The target is a carrier domain-containing protein from Chryseobacterium sp. JM1.

Target sequence: MIPSFYVELENIPLTHNGKIDREKLPEISSSDLIKKEYIAPTTDLEKQLVEIWEEILGIGNIGITDNFFELGGNSMNVIRIIGEIQNKMGKLINVGTFLEAPTITELVLVINTLDSGEKKVFKTII

Starting nanobody, numbered sequentially along the chain: EVQLQASGGGLVQAGGSLRLSCAASRSIDAFLIYGWYRQAPGKQRELVASINIDNLAFYPDSVKGRFAISRDNAENTVYLQMNSLKPEDTAVYYCNTISNNFEEFWGQGTQVTVSS

Modelled complex:
Amino acid sequence: MIPSFYVELENIPLTHNGKIDREKLPEISSSDLIKKEYIAPTTDLEKQLVEIWEEILGIGNIGITDNFFELGGNSMNVIRIIGEIQNKMGKLINVGTFLEAPTITELVLVINTLDSGEKKVFKTII
Amino acid sequence: EVQLQASGGGLVQAGGSLRLSCAASRSIDAFLIYGWYRQAPGKQRELVASINIDNLAFYPDSVKGRFAISRDNAENTVYLQMNSLKPEDTAVYYCNTISNNFEEFWGQGTQVTVSS
């Protein structure tokens, strides 16, 4: 089994002006950062989200724990990503929710929460 | 802080057109993005158009080619031109804006009803 290391964030740290406060994010040693610096997508949803982000940001090799804003994402990029998720998945993610979930791993959790049990919930309602 | 007032909704026959207006209480150059959203009864709210300060626009596939968003800085107003309307376009339409620090401001909705 490949060892993995994850950091849970209780709150998204923001500055007084509402920007992400990078100094309050947990710091991880350089050896841990190597394992977290690139984590490839494995599920279909993760792969779809990486594809969307890569097209809109114009960069490749996006890992599922990479922070959208550290990759250079801006507010129009957020809108385009939200719009493409709506196009392909029929779900609307608010900009405020995206700010609280700026990695693909976190965004997967948000999308699954909207499903309230994902495929079973869709089958039951439809 | 901004107050948004959406207007221009109404009843229209399928194939018809409407123009919605989103009047802002201050200069629309102060914000990064304006958007139009809609929500039909029992459905999730959905994005239908957005425009940034550089007039770069986004449309989802469901309305692309039929809807056009625009800005009028002199009138502090963002418009949604809706053409070739279909019964499935029936919804309450909302406008919003997003500030540089990602604060969202929403207007009250305006009802659009498209009869077959």
């Amino acid at each position: 089994m490949i060892p993995s290391f994850y950091v849970e964030l209780e709150n998204i740290p923001l500055t007084h002006n509402g920007k992400i406060d990078r100094e309050k994010l947990p710091e991880i040693s350089s050896s841990d950062l190597i394992k977290k610096e690139y984590i490839a997508p494995t599920t279909d949803l993760e792969k779809q989200l990486v594809e969307i982000w890569e097209e809109i940001l114009g960069i490749g090799n996006i890992g599922i724990t990479d922070n959208f804003f550290e990759l250079g994402g801006n507010s129009m990029n957020v809108i385009r990503i939200i719009g493409e998720i709506q196009n392909k998945m029929g779900k609307l993610i608010n900009v405020g929710t995206f700010l609280e979930a700026p990695t693909i791993t976190e965004l997967v959790l948000v999308i699954n929460t909207l499903d309230s049990g994902e495929k079973k919930v869709f089958k039951t309602i439809i | 802080e901004v107050q948004l007032q959406a207007s221009g909704g109404g009843l229209v026959q399928a194939g018809g057109s409407l123009r919605l207006s989103c009047a802002a209480s201050r200069s629309i150059d102060a914000f990064l993005i304006y958007g139009w959203y809609r929500q039909a009864p029992g459905k999730q709210r959905e994005l239908v158009a957005s425009i940034n300060i550089d007039n770069l626009a986004f449309y989802p596939d469901s309305v692309k080619g039929r809807f056009a968003i625009s800005r009028d800085n002199a009138e502090n107003t963002v418009y949604l031109q809706m053409n070739s309307l279909k019964p499935e376009d029936t919804a309450v339409y909302y406008c919003n804006t997003i500030s540089n620090n990602f604060e969202e401001f929403w207007g009250q909705g305006t009802q659009v009803t498209v009869s077959s």

Every structure and outcome described here is a computational prediction rather than a measurement.

## Round 1: Positions 58 and 104

The nanobody mutations Phe58Arg and Glu104Val are expected to hurt binding severely. Originally, Phe58 in CDR2 rests against target Gly83 and Glu104 in CDR3 against target Val95, but the variant has no reliable bound position. A charged arginine may suit the exposed helix surface at a glycine less well than a flat ring.

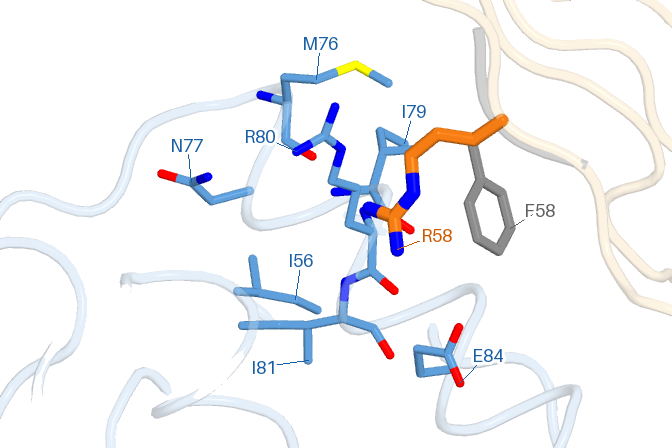
Phe58Arg is overlaid on the earlier pose, with the old side chain gray, the new one orange, and target residues including Ile79, Arg80 and Glu84 blue. The close-ups each come from a single predicted structure, whose polar contacts are dashed; some don't hold up in repeat predictions, and the text doesn't count them.

## Round 2: Positions 33 and 50

Combining Ile33Met in CDR1 with Ser50Trp in CDR2 is expected to hurt. Ile33 lies against target Ser75, Met76 and Ile79, and Ser50 grazes the latter two. The variant cannot be placed with confidence, perhaps because the longer side chains crowd one patch.

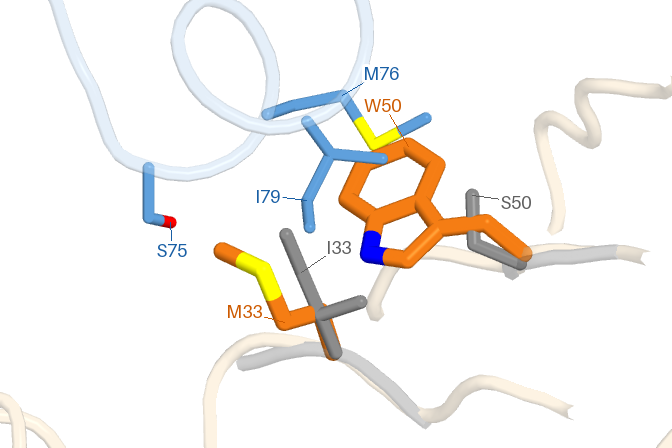
Ile33Met and Ser50Trp are overlaid on the earlier pose beside target Ser75, Met76 and Ile79.

## Round 3: Positions 52 and 98

Asn52Ile with Ile98Glu is predicted to hurt badly. Asn52 in CDR2 originally meets target Met76, while Ile98 in CDR3 contacts target Ile79 and Val95. Burying a carboxylate against these last two nonpolar residues could explain why no dependable complex emerges.

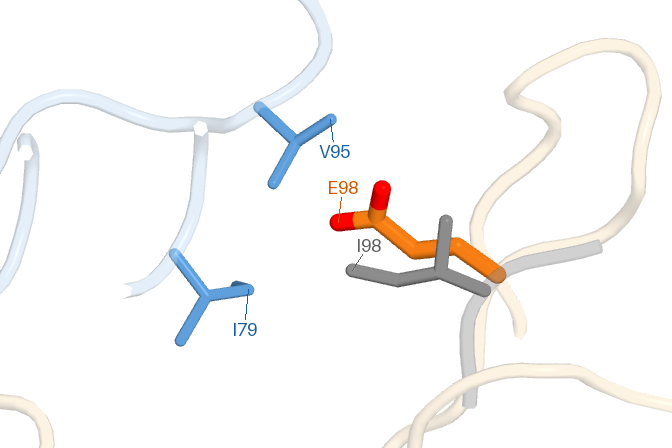
Ile98Glu is superimposed on the earlier pose near target Ile79 and Val95.

## Round 4: Positions 32 and 33

In CDR1, Leu32Ile and Ile33Ser are together expected to hurt. Leu32 only brushes target Ser75, whereas Ile33 covers target Ser75, Met76 and Ile79. The variant's placement is uncertain, and a small, polar serine plausibly gives up useful hydrophobic contact.

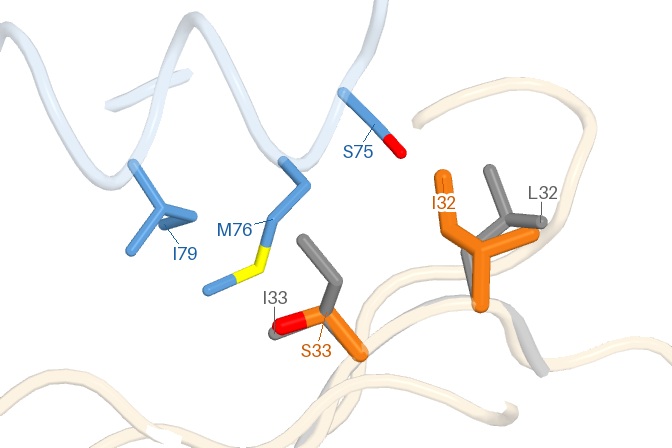
Leu32Ile and Ile33Ser are overlaid on the earlier pose with target Ser75, Met76 and Ile79.

## Round 5: Positions 101 and 102

The CDR3 pair Asn101Asp and Phe102Gln is expected to hurt. Asn101 has no consistent partner, but Phe102 nestles against target Phe69, Ser75 and Leu99. No clear binding mode remains, possibly because glutamine replaces the ring poorly in this largely nonpolar patch.

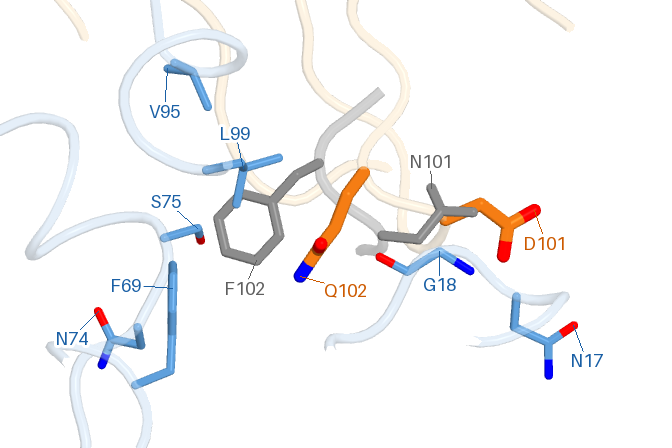
Asn101Asp and Phe102Gln are superimposed on the earlier pose near target Asn17, Phe69, Ser75 and Leu99.

## Round 6: Positions 56 and 58

Introducing Leu56Asn and Phe58Tyr into CDR2 is predicted to hurt. Beforehand, Leu56 skims target Met76 and Arg80, and Phe58 covers target Gly83. Both replacements add polarity, but the variant's contacts are unresolved and the cause is unclear.

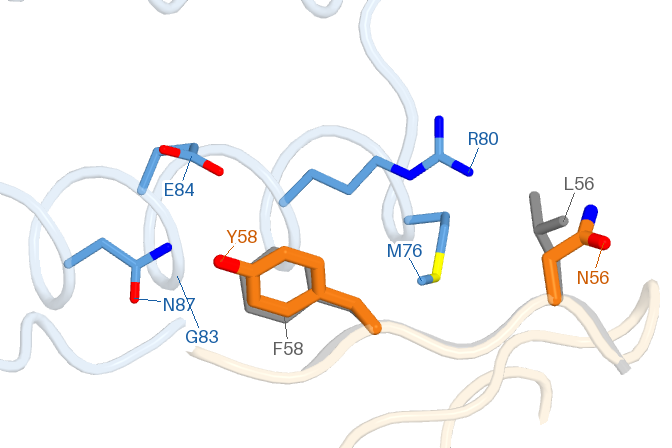
Leu56Asn and Phe58Tyr are overlaid on the earlier pose beside target Met76, Arg80 and Gly83.

## Round 7: Positions 52 and 102

Together, Asn52Tyr and Phe102Trp are expected to hurt greatly. They enlarge one side chain facing target Met76 and another facing target Phe69, Ser75 and Leu99, leaving no trustworthy pose. The combined bulk may be excessive, though neither mutation can be blamed individually.

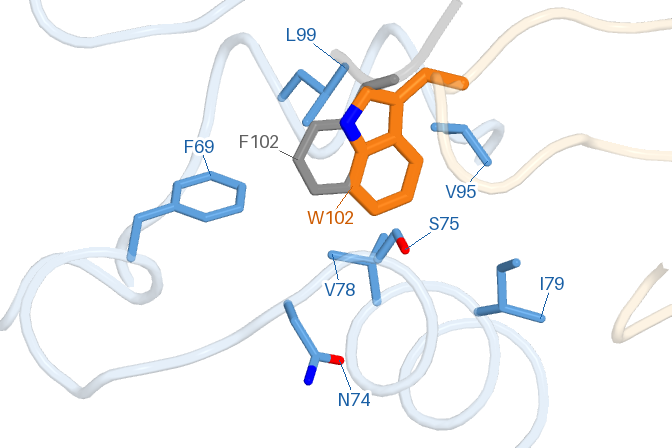
Phe102Trp is shown with target Phe69, Ser75, Val95 and Leu99.

## Round 8: Positions 101 and 102

Asn101Ser with Phe102Thr is expected to hurt severely. Asn101 has no stable contact to lose, so the likelier cause is that threonine cannot span target Phe69, Ser75 and Leu99 as Phe102 does. The modelled complex is too uncertain to confirm this.

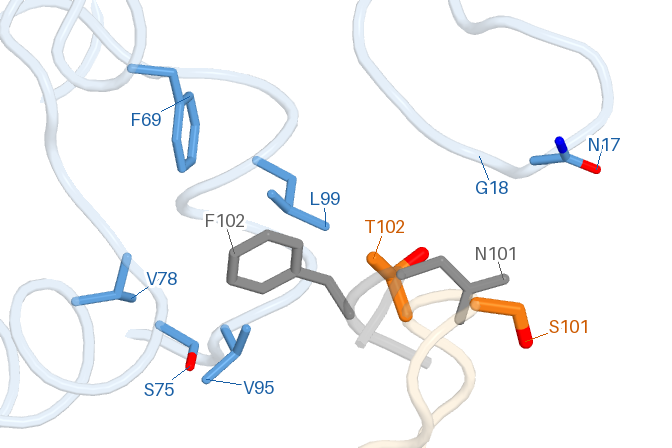
Asn101Ser and Phe102Thr are superimposed on the earlier pose near target Asn17, Phe69 and Leu99.

## Round 9: Positions 98 and 101

Ile98Leu and Asn101Asp are expected to make little difference, and neither is kept. Leu98 retains target Val95 and exchanges target Ile79 for Ile125, while position 101 still lacks a regular partner. The nanobody shifts, and its Asn52 loses target Met76. Leucine appears tolerable as another branched hydrophobic residue.

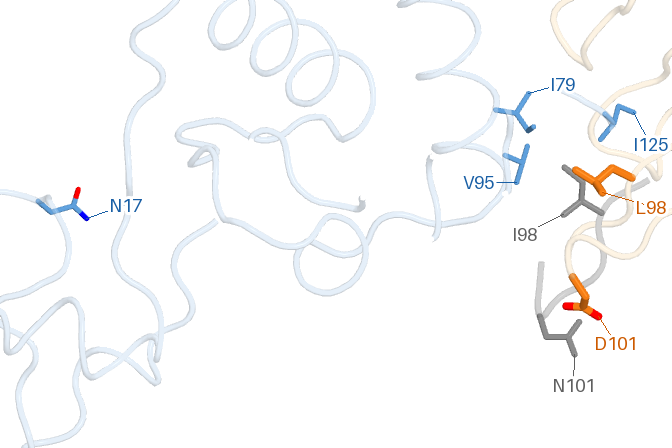
Ile98Leu and Asn101Asp appear with target Asn17, Ile79, Val95 and Ile125.

## Round 10: Positions 56 and 98

Pairing Leu56Lys with Ile98Met is predicted to hurt. Leu56 lies at the edge of target Met76 and Arg80, where lysine might meet charge repulsion. Flexible methionine might also fit target Ile79 and Val95 less snugly than Ile98. Neither new side chain can be located reliably.

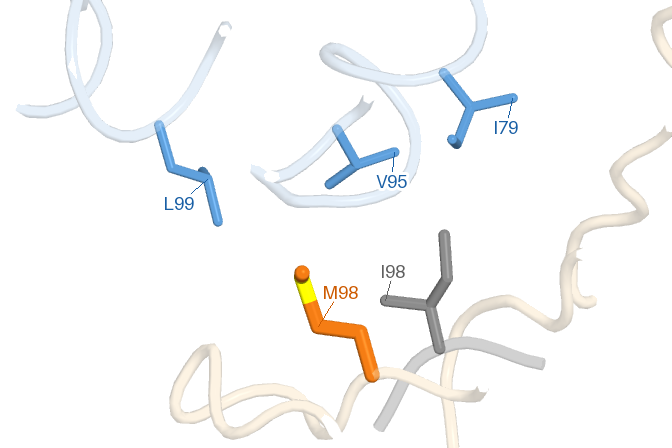
Ile98Met is shown beside target Ile79, Val95 and Leu99.

## Round 11: Positions 33 and 56

Ile33Arg and Leu56His are expected to hurt substantially, and no convincing complex results. Arginine brings a long, charged side chain to where Ile33 meets target Ser75, Met76 and Ile79. This probably matters more than disturbing the glancing contact of Leu56 with target Met76 and Arg80.

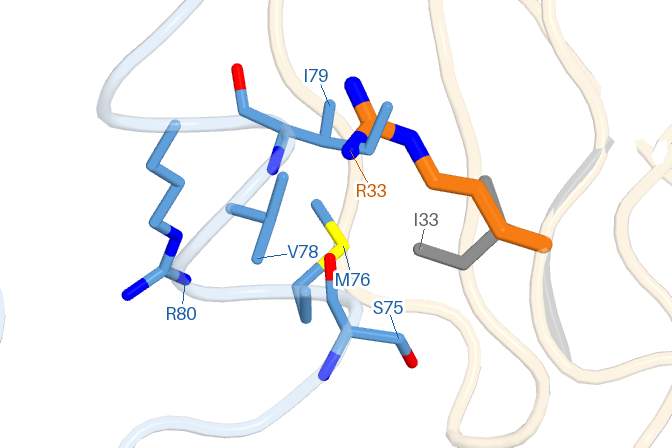
Ile33Arg is overlaid on the earlier pose near target Ser75, Met76, Ile79 and Arg80.

## Round 12: Positions 102 and 104

Phe102Ile with Glu104Thr is expected to hurt badly, so the starting nanobody remains the working design. The mutations remove the ring facing target Phe69, Ser75 and Leu99 and shorten the side chain against target Val95. The resulting pose is uncertain, and hydrophobicity alone may be insufficient at position 102.

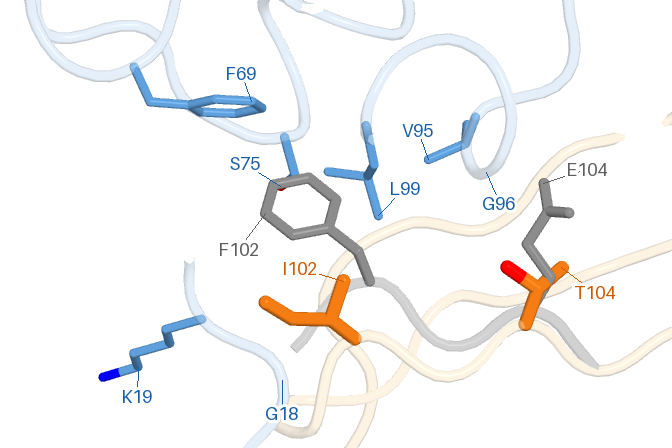
Phe102Ile and Glu104Thr are superimposed on the earlier pose with target Phe69, Val95 and Leu99.

## Round 13: Positions 56 and 57

The CDR2 mutations Leu56Asp and Ala57Thr are expected to help greatly, and both enter the working design. Asp56, like leucine before it, only grazes target Met76 and Arg80. Thr57 keeps alanine's light contact with target Met76 and adds one with Arg80. Attraction between aspartate and arginine is plausible, but such slight contacts do not fully explain the gain or show which mutation supplies it.

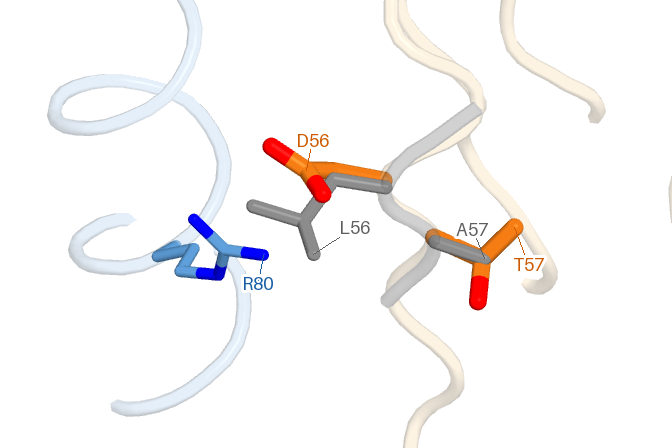
Leu56Asp and Ala57Thr are shown with target Arg80.

## Round 14: Positions 58 and 102

Adding Phe58Tyr and Phe102Trp is expected to help, and both are carried forward. In the working design, Phe58 lies against target Arg80 and Gly83. Tyr58 keeps these contacts, adds target Ile79, and forms hydrogen bonds with the target's Glu84, Asn87 and Gly83 backbone. Trp102 retains target Ser75 and Leu99 while trading Phe69 for Val95.

Tyrosine's hydroxyl seems suited to these polar neighbours, and tryptophan offers a broader nonpolar face. Both mutations belong to unfavorable pairs in rounds 6 and 7, so their effects may depend on the accompanying changes, or may be masked there by their partners.

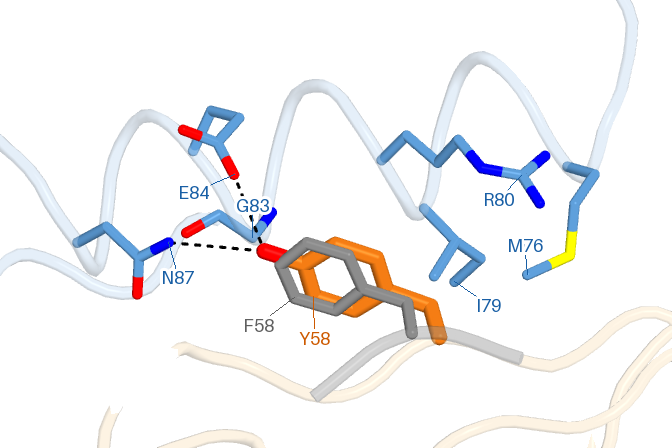
Phe58Tyr appears with target Ile79, Arg80, Gly83, Glu84 and Asn87.

## Round 15: Positions 28 and 53

Ile28Leu in CDR1 and Ile53Arg in CDR2 are expected neither to help nor to hurt, leaving the working design unchanged. Neither position engages the target consistently, before or after. Framework Gln44 gains a contact with target Lys91, without evident benefit.

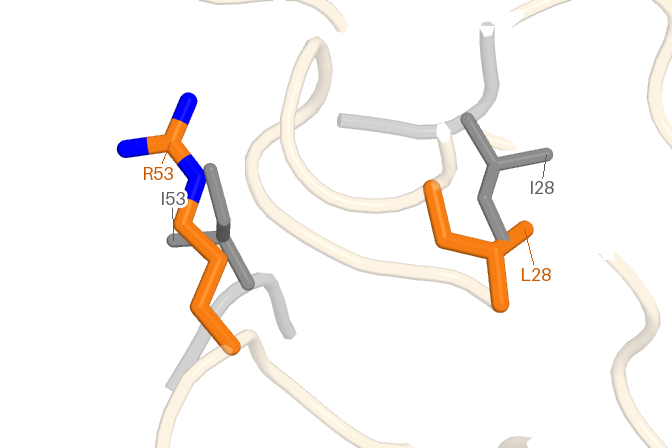
Ile28Leu and Ile53Arg are shown with no target residue close enough to draw.

## The resulting design

The best design carries Leu56Asp, Ala57Thr, Phe58Tyr and Phe102Trp. Together they are expected to help greatly relative to the start, and the interface is modelled with confidence.

Final sequence: EVQLQASGGGLVQAGGSLRLSCAASRSIDAFLIYGWYRQAPGKQRELVASINIDNDTYYPDSVKGRFAISRDNAENTVYLQMNSLKPEDTAVYYCNTISNNWEEFWGQGTQVTVSS

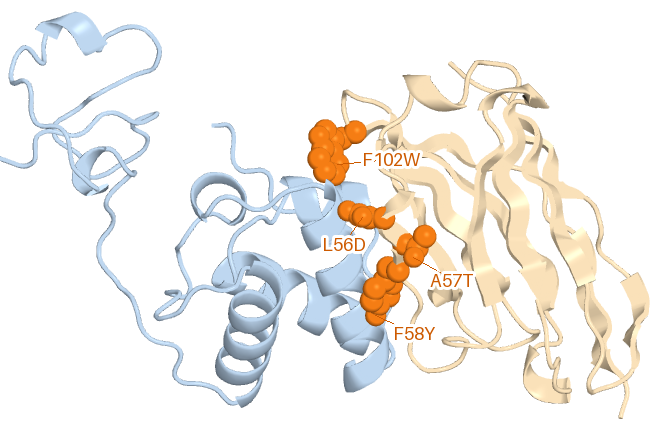
The final complex has the target in pale blue, the nanobody in pale orange and the mutated side chains as orange spheres.

The predictions favor aromatic residues at two nanobody positions: tyrosine at 58, packing and hydrogen bonding along the target helix from Ile79 to Asn87, and tryptophan at 102, against target Ser75, Val95 and Leu99. They also favor aspartate and threonine together at 56 and 57, near target Arg80.

Branched hydrophobic residues appear to suit position 33, against target Ser75 and Ile79, and position 98, against target Val95, while a compact asparagine at 52 meets target Met76. The framework supplies further contacts, untested by mutation: Tyr37 and Arg45 lean on target Leu92, and Leu47 and Asp61 make backbone hydrogen bonds to target Gln86 and Asn87, respectively.

Since all mutations come in pairs, individual preferences remain inferences. Within that limit, the predictions favor keeping a ring at 102 and avoiding charge at 33, 58 and 98, lysine at 56, and extra bulk at 50 and 52.